User: The target is a putative thioesterase family protein from bacteria.

Target sequence: MNQNTAMETRMMQIVFPNQVNHVGTLFGGHALEWMDMAASIAATRFTRSTVVTVASDKIEFKVPVKVGELIDLVAVVERHGKTSLTVDVKMFSEILITGERKLCTEGKFTMVAVDSDMNPIPIIGLQRP

Starting antibody Fv, numbered sequentially along each chain: VH: EVQLVQSGAEVKKPGSSVKVSCKASGGIFKKNAISWVRQAPGQGLEWMGGIYLIYDIANYAQKFQGRVTITADESTSTAYMELSSLRSEDTAVYYCARGRGFSLSALSWGQGTLVTVSS VL: NFMLTQPHSVSESPGKTVTISCTRSSGSISSKPVYWYQQRPGSAPTTVIYRNDKRPSGVPDRFSGSIDSSSNSASLTISGLKTEDEADYYCQSPGYTQSHLVFGGGTKLTVL

Co-folded model of the target and the binder:
């Protein structure tokens, strides 16, 4: 079982014009999809299994992120049980020209390792069939 | 062959609550995920929320957060959806739908429960 | 969440083939499985396609599903149309998180 908390999964995205609302700020739905994707990658790398998201925190995006800003998503497996794990995902924004960086939101995602029929399977750490 | 049988039609006054039941038969209850989907007259399907029965984990659509509660009773193989603070706009047919495991997408559907909200 | 956009209505003659499209507004259609539901007037929905292209037991093989990444859409194809296929059809996929569901607006199929 991997207990190394230094294992981060990072995703970086530039905010493009087709991802913002009429006032030029990132749609929360895109941010949520990216956070779920980061959580899924972190959980898959931890379990070496197919994973599904079964719950997440209520995630509010109160720090606006504008076109051209960098989104930096940091996902870490916080804890795990027999078939489930909790992934902590932090989303930062950065203004590329100035380097100004803010924590925009954070959420915990409950993930479950599953087989091809979507049934839960045990997490055995780095050992995989 | 999982069958879903829902409770009967209800007429409710604004401001009250309704609790619709969905009894699952055939197969293992805890291997199901149950979604609740409503359909107002002449309208499309609207997801309200769902529950993963194996861990008793409920998830809700943002629109209904705070008004809807989804629960289950293993001993009776029954899922429930309770909607509070009813308004006339809540008049709809309410469906339960079954997915397997951790998939809330539907493989089978209940017959529907008409809830009419009128004074 | 994203939107799933369907044509409002489609029509075709008995014996012919119809295709109903389901276009995803943002993110890849391929990232989440697509389901298709049939709802005859006055009845509950029934599942005709699950996980993009699979048929539940009892659904005729003239119903098929497909994904087109280039148009960011899913399609339900019904060949050998019968009058009993006249119904509303809904596509659906999980939302941005897999614990949320998004429905298309529905397509009324008329068999002339």
């Amino acid at each position: 079982m991997n207990q190394n908390t230094a294992m981060e999964t990072r995703m970086m995205q530039i905010v493009f014009p087709n991802q913002v609302n009429h006032v030029g700020t990132l749609f929360g739905g895109h941010a949520l999809e990216w956070m779920d994707m980061a959580a899924s990658i972190a959980a898959t790398r931890f379990t070496r299994s197919t994973v599904v998201t079964v719950a997440s925190d209520k995630i509010e995006f109160k720090v606006p992120v504008k076109v051209g800003e960098l989104i930096d998503l940091v996902a870490v497996v916080e804890r795990h049980g027999k078939t489930s794990l909790t992934v902590d995902v932090k989303m930062f924004s950065e203004i590329l020209i100035t380097g100004e960086r803010k924590l925009c939101t954070e959420g915990k995602f409950t993930m479950v390792a599953v087989d091809s029929d979507m049934n839960p399977i045990p997490i055995i750490g780095l050992q995989r069939p | 062959e999982v069958q879903l049988v829902q409770s009967g039609a209800e007429v409710k006054k604004p401001g009250s609550s309704v609790k619709v039941s969905c009894k699952a038969s055939g197969g293992i209850f805890k291997k199901n995920a149950i979604s609740w989907v409503r359909q107002a007259p002449g309208q499309g399907l609207e997801w309200m929320g769902g529950i993963y029965l194996i861990y008793d984990i409920a998830n809700y659509a943002q629109k209904f957060q705070g008004r809807v509660t989804i629960t289950a009773d293993e001993s009776t193989s029954t899922a429930y959806m309770e909607l509070s603070s009813l308004r006339s706009e809540d008049t709809a047919v309410y469906y339960c739908a079954r997915g397997r495991g951790f998939s809330l997408s539907a493989l089978s559907w209940g017959q529907g429960t008409l809830v009419t909200v009128s004074s | 969440n994203f939107m799933l956009t369907q044509p409002h209505s489609v029509s075709e003659s008995p014996g012919k083939t119809v295709t109903i499209s389901c276009t995803r507004s943002s993110g890849s259609i391929s990232s989440k499985p697509v389901y298709w539901y049939q709802q005859r007037p006055g009845s509950a929905p029934t599942t005709v396609i699950y996980r993009n292209d699979k048929r539940p037991s009892g659904v005729p093989d003239r119903f098929s599903g497909s994904i087109d990444s280039s148009s960011n859409s899913a399609s339900l194809t019904i060949s050998g149309l019968k009058t009993e296929d006249e119904a509303d059809y809904y596509c659906q996929s999980p939302g941005y998180t897999q614990s949320h569901l998004v429905f298309g607006g529905g397509t009324k199929l008329t068999v002339l």

Advisor: Nothing here is measured; every structure and every effect on binding is a model's prediction.

User: What's light-chain Tyr96→Glu likely to do to binding?

Advisor: Likely diminish it, so the starting design stays. In CDR-L3, Tyr96 rests against the target's Gly29, Leu32 and Glu33, whereas the mutant cannot be placed reliably. Glutamate probably suffers from both losing the ring and bringing a negative charge near the target's Glu33.

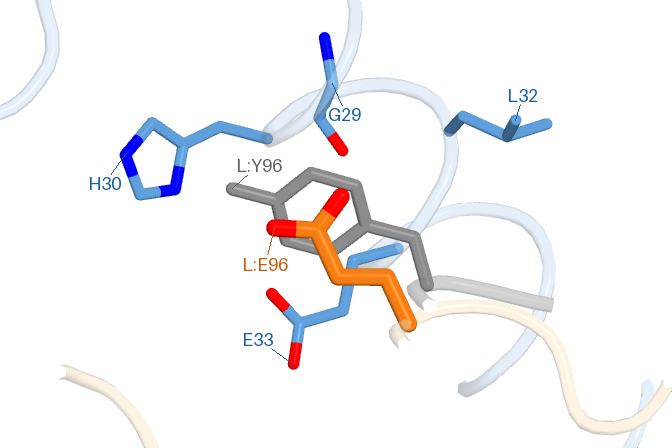
Light-chain Tyr96→Glu, with the old side chain in gray, the new one in orange, and target Gly29, His30, Leu32 and Glu33 in blue. Here and below, any dashes link polar atoms that lie close in one sampled model; the text goes by what most predictions agree on, which may be fewer bonds.

User: Is the heavy-chain Phe102→Val mutant predicted to bind worse than the starting design?

Advisor: No, it ranks far better and becomes the best design so far. In CDR-H3, phenylalanine touches the target's Val52, Val54, Val112 and Pro120. Valine sits against target Val54, Met118 and Pro120, keeping the backbone hydrogen bond to Met118. Target Thr53 also gains packing from light-chain Thr97 and a backbone hydrogen bond with light-chain Ser99. A smaller hydrophobic side chain may let the neighboring loop settle closer.

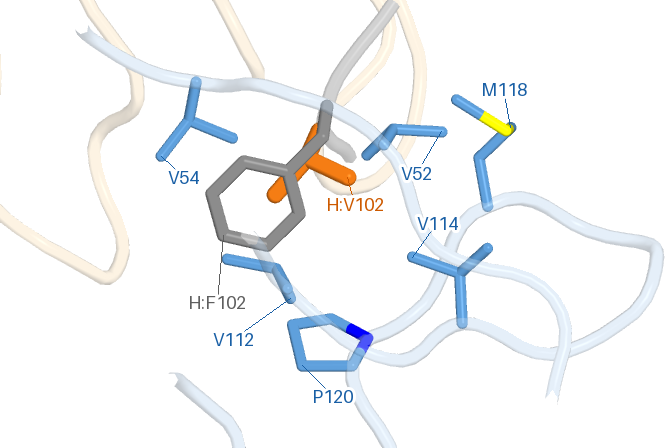
Heavy-chain Phe102→Val among target Val52, Val54, Val112, Met118 and Pro120.

User: Is predicted binding lower or higher after heavy-chain Ala106→Pro?

Advisor: Neither; essentially the same, so alanine stays. Neither residue makes lasting contact with the target from this part of CDR-H3.

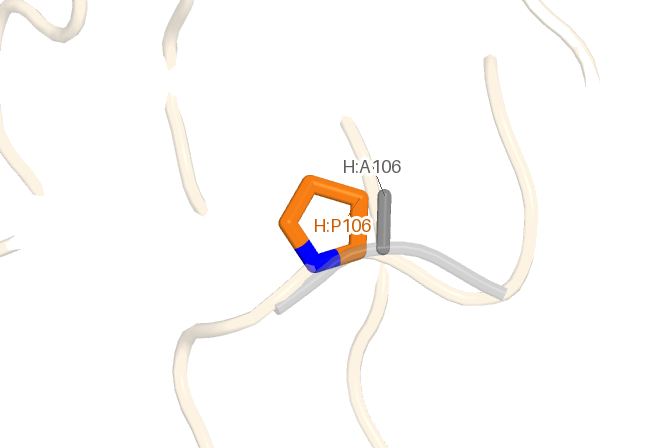
Heavy-chain Ala106→Pro, with no target residue near enough to draw.

User: What's heavy-chain Tyr55→Phe likely to do to binding?

Advisor: Likely nothing, and tyrosine is kept. This CDR-H2 ring still lies against target Val112 and Pro120, but without its hydroxyl it loses the hydrogen bond to target Thr83. Other contacts shift both ways: light-chain Tyr96, for example, gains a hydrogen bond to target Glu33 and leaves Gly29. The lost bond seems dispensable or offset.

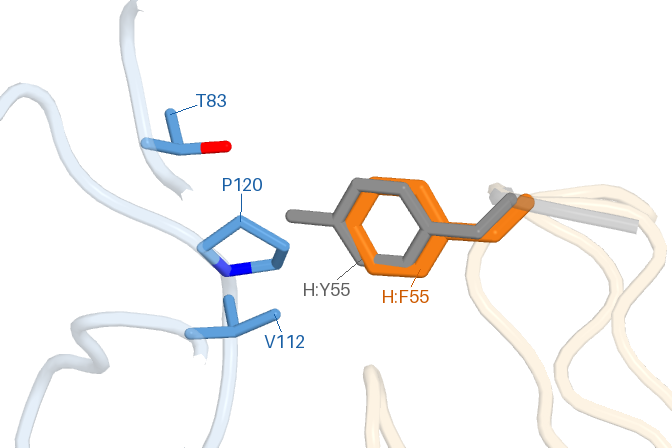
Heavy-chain Tyr55→Phe beside target Thr83, Val112 and Pro120.

User: Is the mutant with heavy-chain Tyr52→His and Val102→Tyr plus light-chain Tyr96→Trp expected to bind worse than the best design so far?

Advisor: Yes, far worse, and it is dropped. The replaced heavy-chain residues cover target Val54, Met118 and Pro120, while light-chain Tyr96 meets the target's helix. The mutant has no dependable pose. Renewed bulk at heavy-chain 102 is a plausible cause, but the three effects cannot be separated.

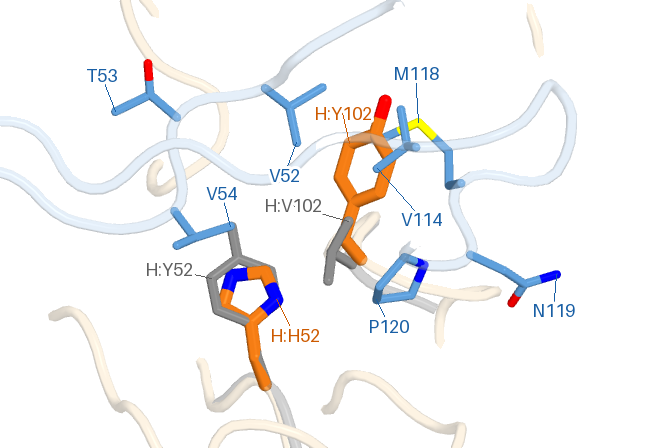
Heavy-chain Val102→Tyr and Tyr52→His, laid onto the earlier design's pose, near target Val52, Val54, Met118 and Pro120.

User: Is modelled binding lower or higher after heavy-chain Leu53→Pro?

Advisor: Higher, and the mutation is carried forward. Neither residue holds a target contact from this CDR-H2 position. Elsewhere, heavy-chain Arg100 gains packing against target Asp117 and light-chain Thr97 against target Leu32, while heavy-chain Ile54 leaves target Pro120. Proline may stiffen the loop in a useful shape, though the contacts don't establish why it helps.

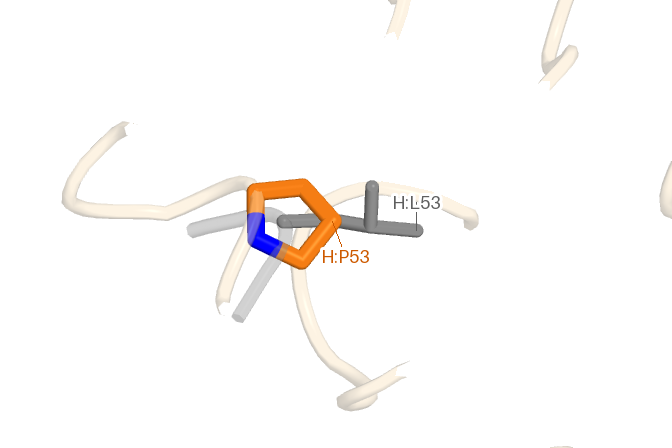
Heavy-chain Leu53→Pro, with no target residue within drawing range.

User: What's light-chain Ser30→Gly likely to do to binding?

Advisor: Likely nothing, so the design is unchanged. This CDR-L1 position has no stable contact with the target, with or without a side chain.

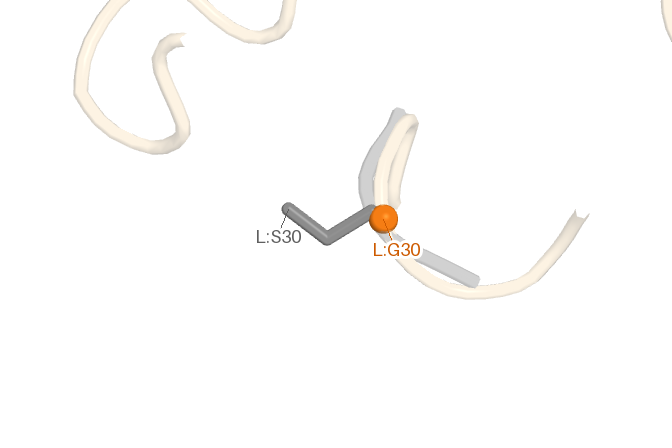
Light-chain Ser30→Gly, with no target residue close enough to show.

User: Is the mutant with heavy-chain Asn59→Leu, Arg100→Met and Val102→Trp predicted to bind worse than the best design so far?

Advisor: Yes, much worse, so none is kept. Asn59 hydrogen-bonds to the backbone of target Val54, and Arg100 forms a salt bridge with target Asp117. Leucine and methionine side chains can do neither, and tryptophan may crowd the patch that valine fits. With no trustworthy pose, the blame remains undivided.

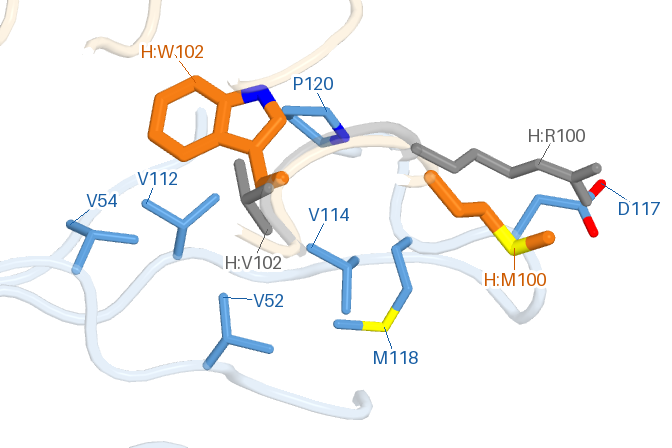
Heavy-chain Val102→Trp and Arg100→Met near target Val52, Val54, Asp117, Met118 and Pro120.

User: Is computed binding lower or higher after heavy-chain Val102→Thr?

Advisor: Lower, so valine stays. Threonine keeps contact with target Val52 and Pro120, reaches Val114 and adds a second hydrogen bond to the Met118 backbone. However, both it and heavy-chain Ser103 stop packing against that methionine. Threonine is about valine's size, so the likely cost is a polar hydroxyl in a hydrophobic patch, which the extra bond does not repay.

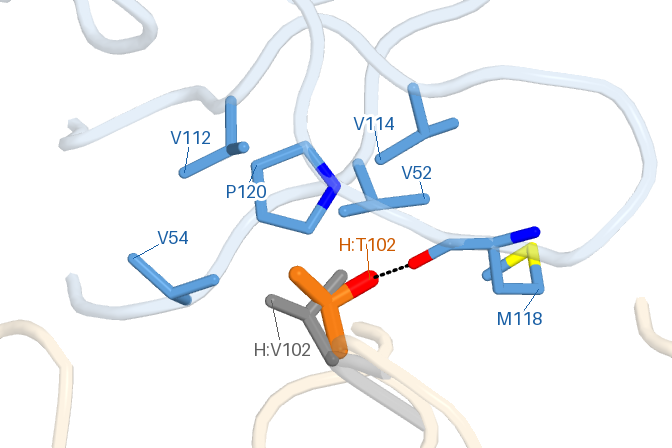
Heavy-chain Val102→Thr among target Val52, Val114, Met118 and Pro120.

User: What are heavy-chain Tyr55→Glu and Val102→Trp plus light-chain Lys32→Thr likely to do to binding?

Advisor: Likely diminish it greatly, and the mutant is set aside. Its placement is too uncertain to read contacts from. Glutamate would put a charge by the target's nonpolar Val112 and Pro120, tryptophan adds bulk, and threonine removes a positive charge that grazes target Asp36. Any of these could contribute.

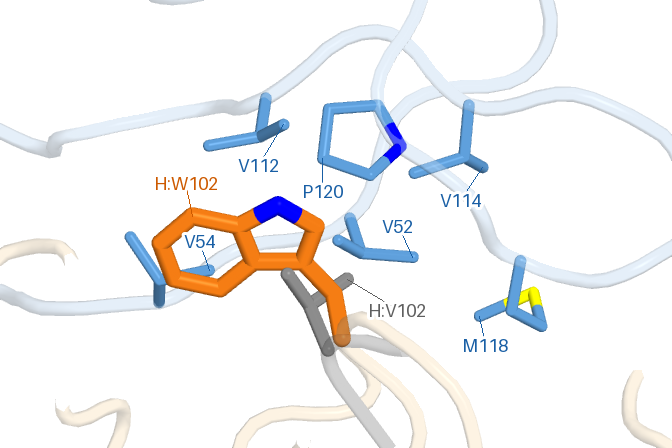
Heavy-chain Val102→Trp among target Val52, Val54, Val112, Met118 and Pro120.

User: Is the mutant with heavy-chain Tyr55→Phe, Arg100→Leu and Val102→Met expected to bind worse than the best design so far?

Advisor: No, it is about equivalent, and is not adopted. The hydrogen bond to target Thr83 and the salt bridge to target Asp117 disappear, though leucine still touches that aspartate. Methionine lies against target Val112, Val114 and Pro120 and retains the backbone bond to Met118. Heavy-chain Lys31 and Ile57 pick up target Asn119 and Val54, respectively. A flexible hydrophobic residue seems tolerated at heavy-chain 102, although gains and losses may cancel.

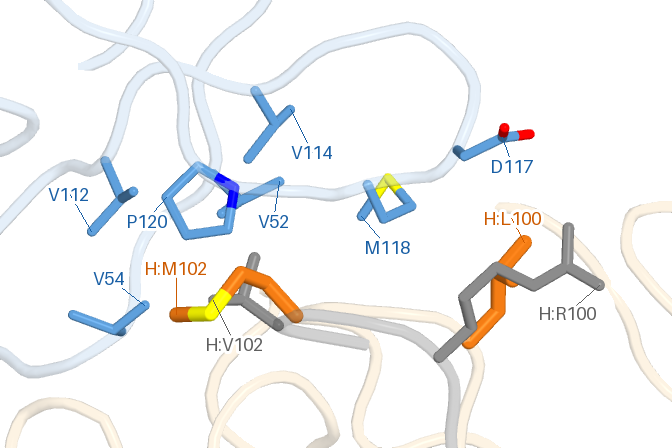
Heavy-chain Val102→Met and Arg100→Leu near target Val112, Val114, Asp117, Met118 and Pro120.

User: Is predicted binding lower or higher after heavy-chain Tyr52→Phe, Arg100→Lys and Val102→Phe?

Advisor: Far lower, so the best design so far stands. The first two mutations preserve their contacts with target Val54 and Asp117. Phe102 touches more of the hydrophobic patch but loses the backbone bond to target Met118. Light-chain Arg51 and Ser99 also lose their hydrogen bonds to target Ser116 and Thr53. The ring may wedge the partners apart, consistent with the earlier direct comparison with valine, though it is not isolated here.

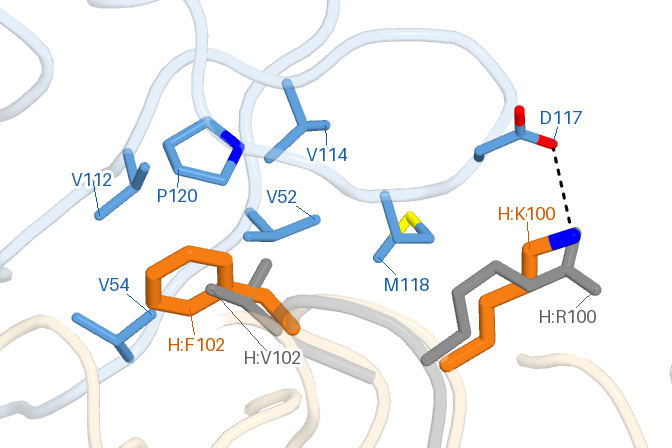
Heavy-chain Val102→Phe and Arg100→Lys near target Val52, Val54, Asp117, Met118 and Pro120.

User: What's heavy-chain Tyr55→Leu likely to do to binding?

Advisor: Likely nothing, so tyrosine remains. Leucine keeps target Val112 and reaches Val54, giving up Thr83 and Pro120. Heavy-chain Ile54 takes over that proline contact, while light-chain Arg51 loses its bond to target Ser116. Hydrophobic packing appears sufficient here, even without a ring.

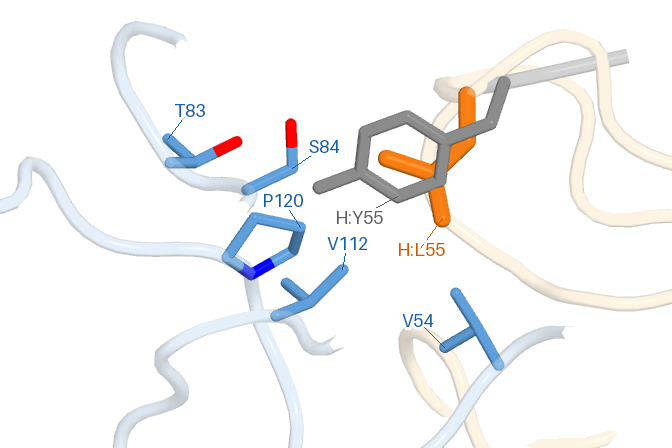
Heavy-chain Tyr55→Leu beside target Val54, Thr83, Val112 and Pro120.

User: Is the mutant with light-chain Ser30→Gly, Arg51→Met and Gln98→Ser predicted to bind worse than the best design so far?

Advisor: No, it is better, and all three are carried forward. Gly30 has no persistent target contact. In CDR-L2, Met51 only brushes target Ser116, whose backbone the arginine hydrogen-bonds to. In CDR-L3, Ser98 skims target Val52 and Thr53, where glutamine rests against Val52. These lighter contacts don't explain the gain. Ser30→Gly alone is neutral, which points to one or both of the others, or to the combination.

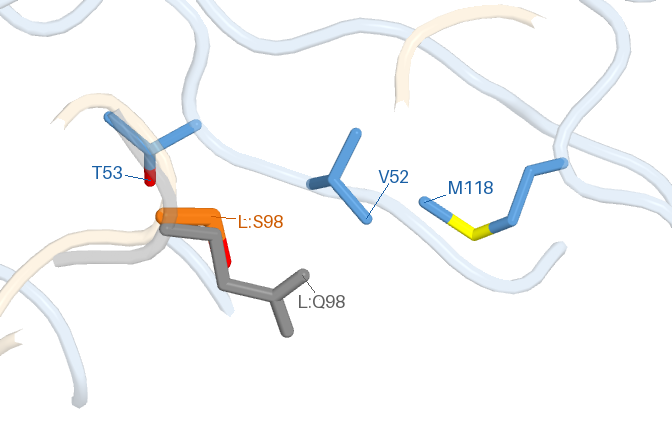
Light-chain Gln98→Ser beside target Val52, Thr53 and Met118.

User: Is modelled binding lower or higher after heavy-chain Tyr55→Phe and Arg100→Phe plus light-chain Tyr96→Ser?

Advisor: Lower, and the mutant is dropped. Phe55 cannot hydrogen-bond to target Thr83. Phe100 touches target Asp117 and Met118 but forms no salt bridge, and Ser96 retains target Leu32 and Glu33 while losing Gly29. Since Tyr55→Phe alone is neutral in an earlier design, the other two are likelier causes.

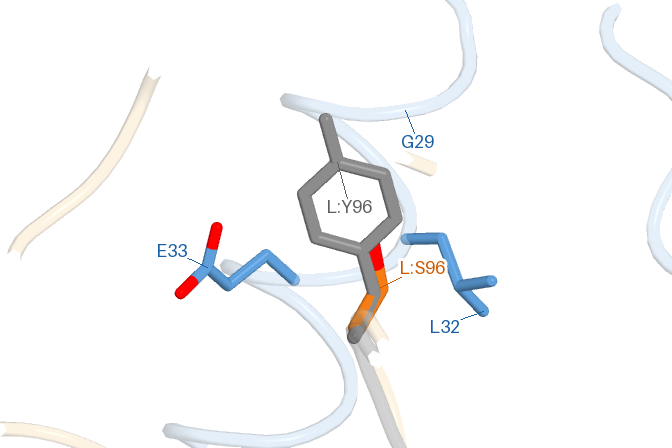
Light-chain Tyr96→Ser beside target Gly29, Leu32 and Glu33.

User: What are heavy-chain Tyr52→Ala plus light-chain Thr97→Trp and Ser99→Ile likely to do to binding?

Advisor: Likely diminish it sharply, so none is adopted. Alanine no longer reaches target Val54. Tryptophan keeps threonine's target partners, Leu32, Asp36 and Thr53, adds hydrogen bonds to them and extends to target Ile59 and Phe109. Isoleucine lies along target Thr53 to Ala55 but lacks serine's backbone bond to Thr53. Light-chain Arg24 also loses its salt bridge with target Glu33. The added contacts apparently cannot make up for those disturbed.

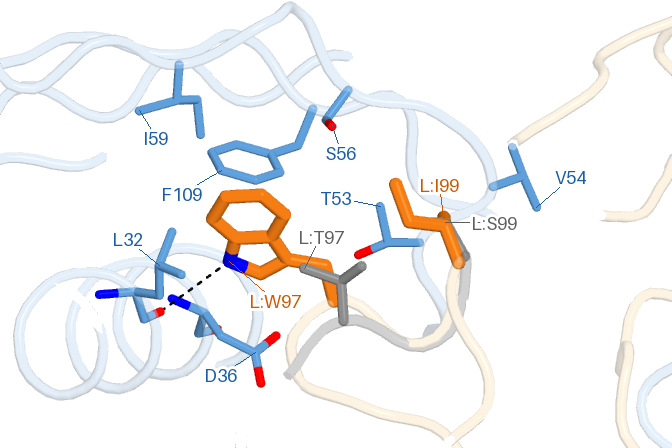
Light-chain Thr97→Trp and Ser99→Ile near target Leu32, Asp36, Thr53, Val54, Ile59 and Phe109.

User: Which design ranks best overall?

Advisor: The one with heavy-chain Leu53→Pro and Phe102→Val and light-chain Ser30→Gly, Arg51→Met and Gln98→Ser. It is predicted to bind far better than the start, with a confidently modelled interface.

Its sequence: VH: EVQLVQSGAEVKKPGSSVKVSCKASGGIFKKNAISWVRQAPGQGLEWMGGIYPIYDIANYAQKFQGRVTITADESTSTAYMELSSLRSEDTAVYYCARGRGVSLSALSWGQGTLVTVSS VL: NFMLTQPHSVSESPGKTVTISCTRSSGSIGSKPVYWYQQRPGSAPTTVIYMNDKRPSGVPDRFSGSIDSSSNSASLTISGLKTEDEADYYCQSPGYTSSHLVFGGGTKLTVL

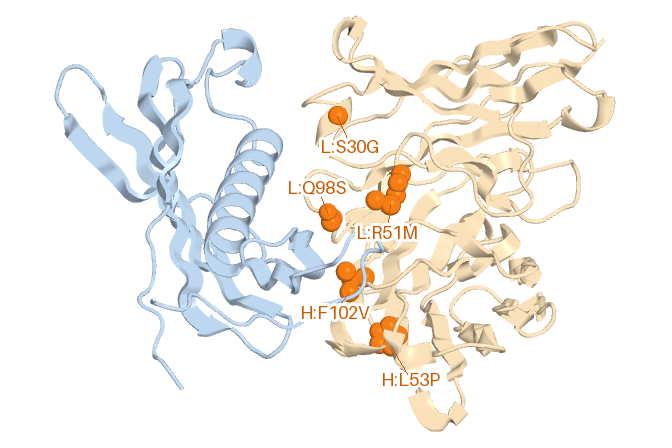
The whole final complex, with the target pale blue, the binder pale orange and side chains that differ from the start as orange spheres.

User: What does this target want from a binder?

Advisor: The predictions favor a compact hydrophobic residue at heavy-chain 102, against target Val112, Met118 and Pro120, with its backbone bonded to Met118. Valine suits it, and methionine is tolerated in one combination. They also favor proline at heavy-chain 53 and accept tyrosine, phenylalanine or leucine at heavy-chain 55.

Along the target's strand, the best design holds Thr53 and Val54 through the ring of heavy-chain Tyr52 and hydrogen bonds from heavy-chain Asn59 and light-chain Ser99. Light-chain Tyr96 and Thr97 cover the target's helix. Light-chain Arg24 and Lys32 and heavy-chain Arg100 pair with target Glu33, Asp36 and Asp117, respectively, although no mutant tests those salt bridges alone.

The predictions argue against aromatic bulk or a polar hydroxyl at heavy-chain 102, against glutamate at light-chain 96 and, more tentatively, against extra packing that costs the backbone hydrogen bonds to target Thr53 and Met118.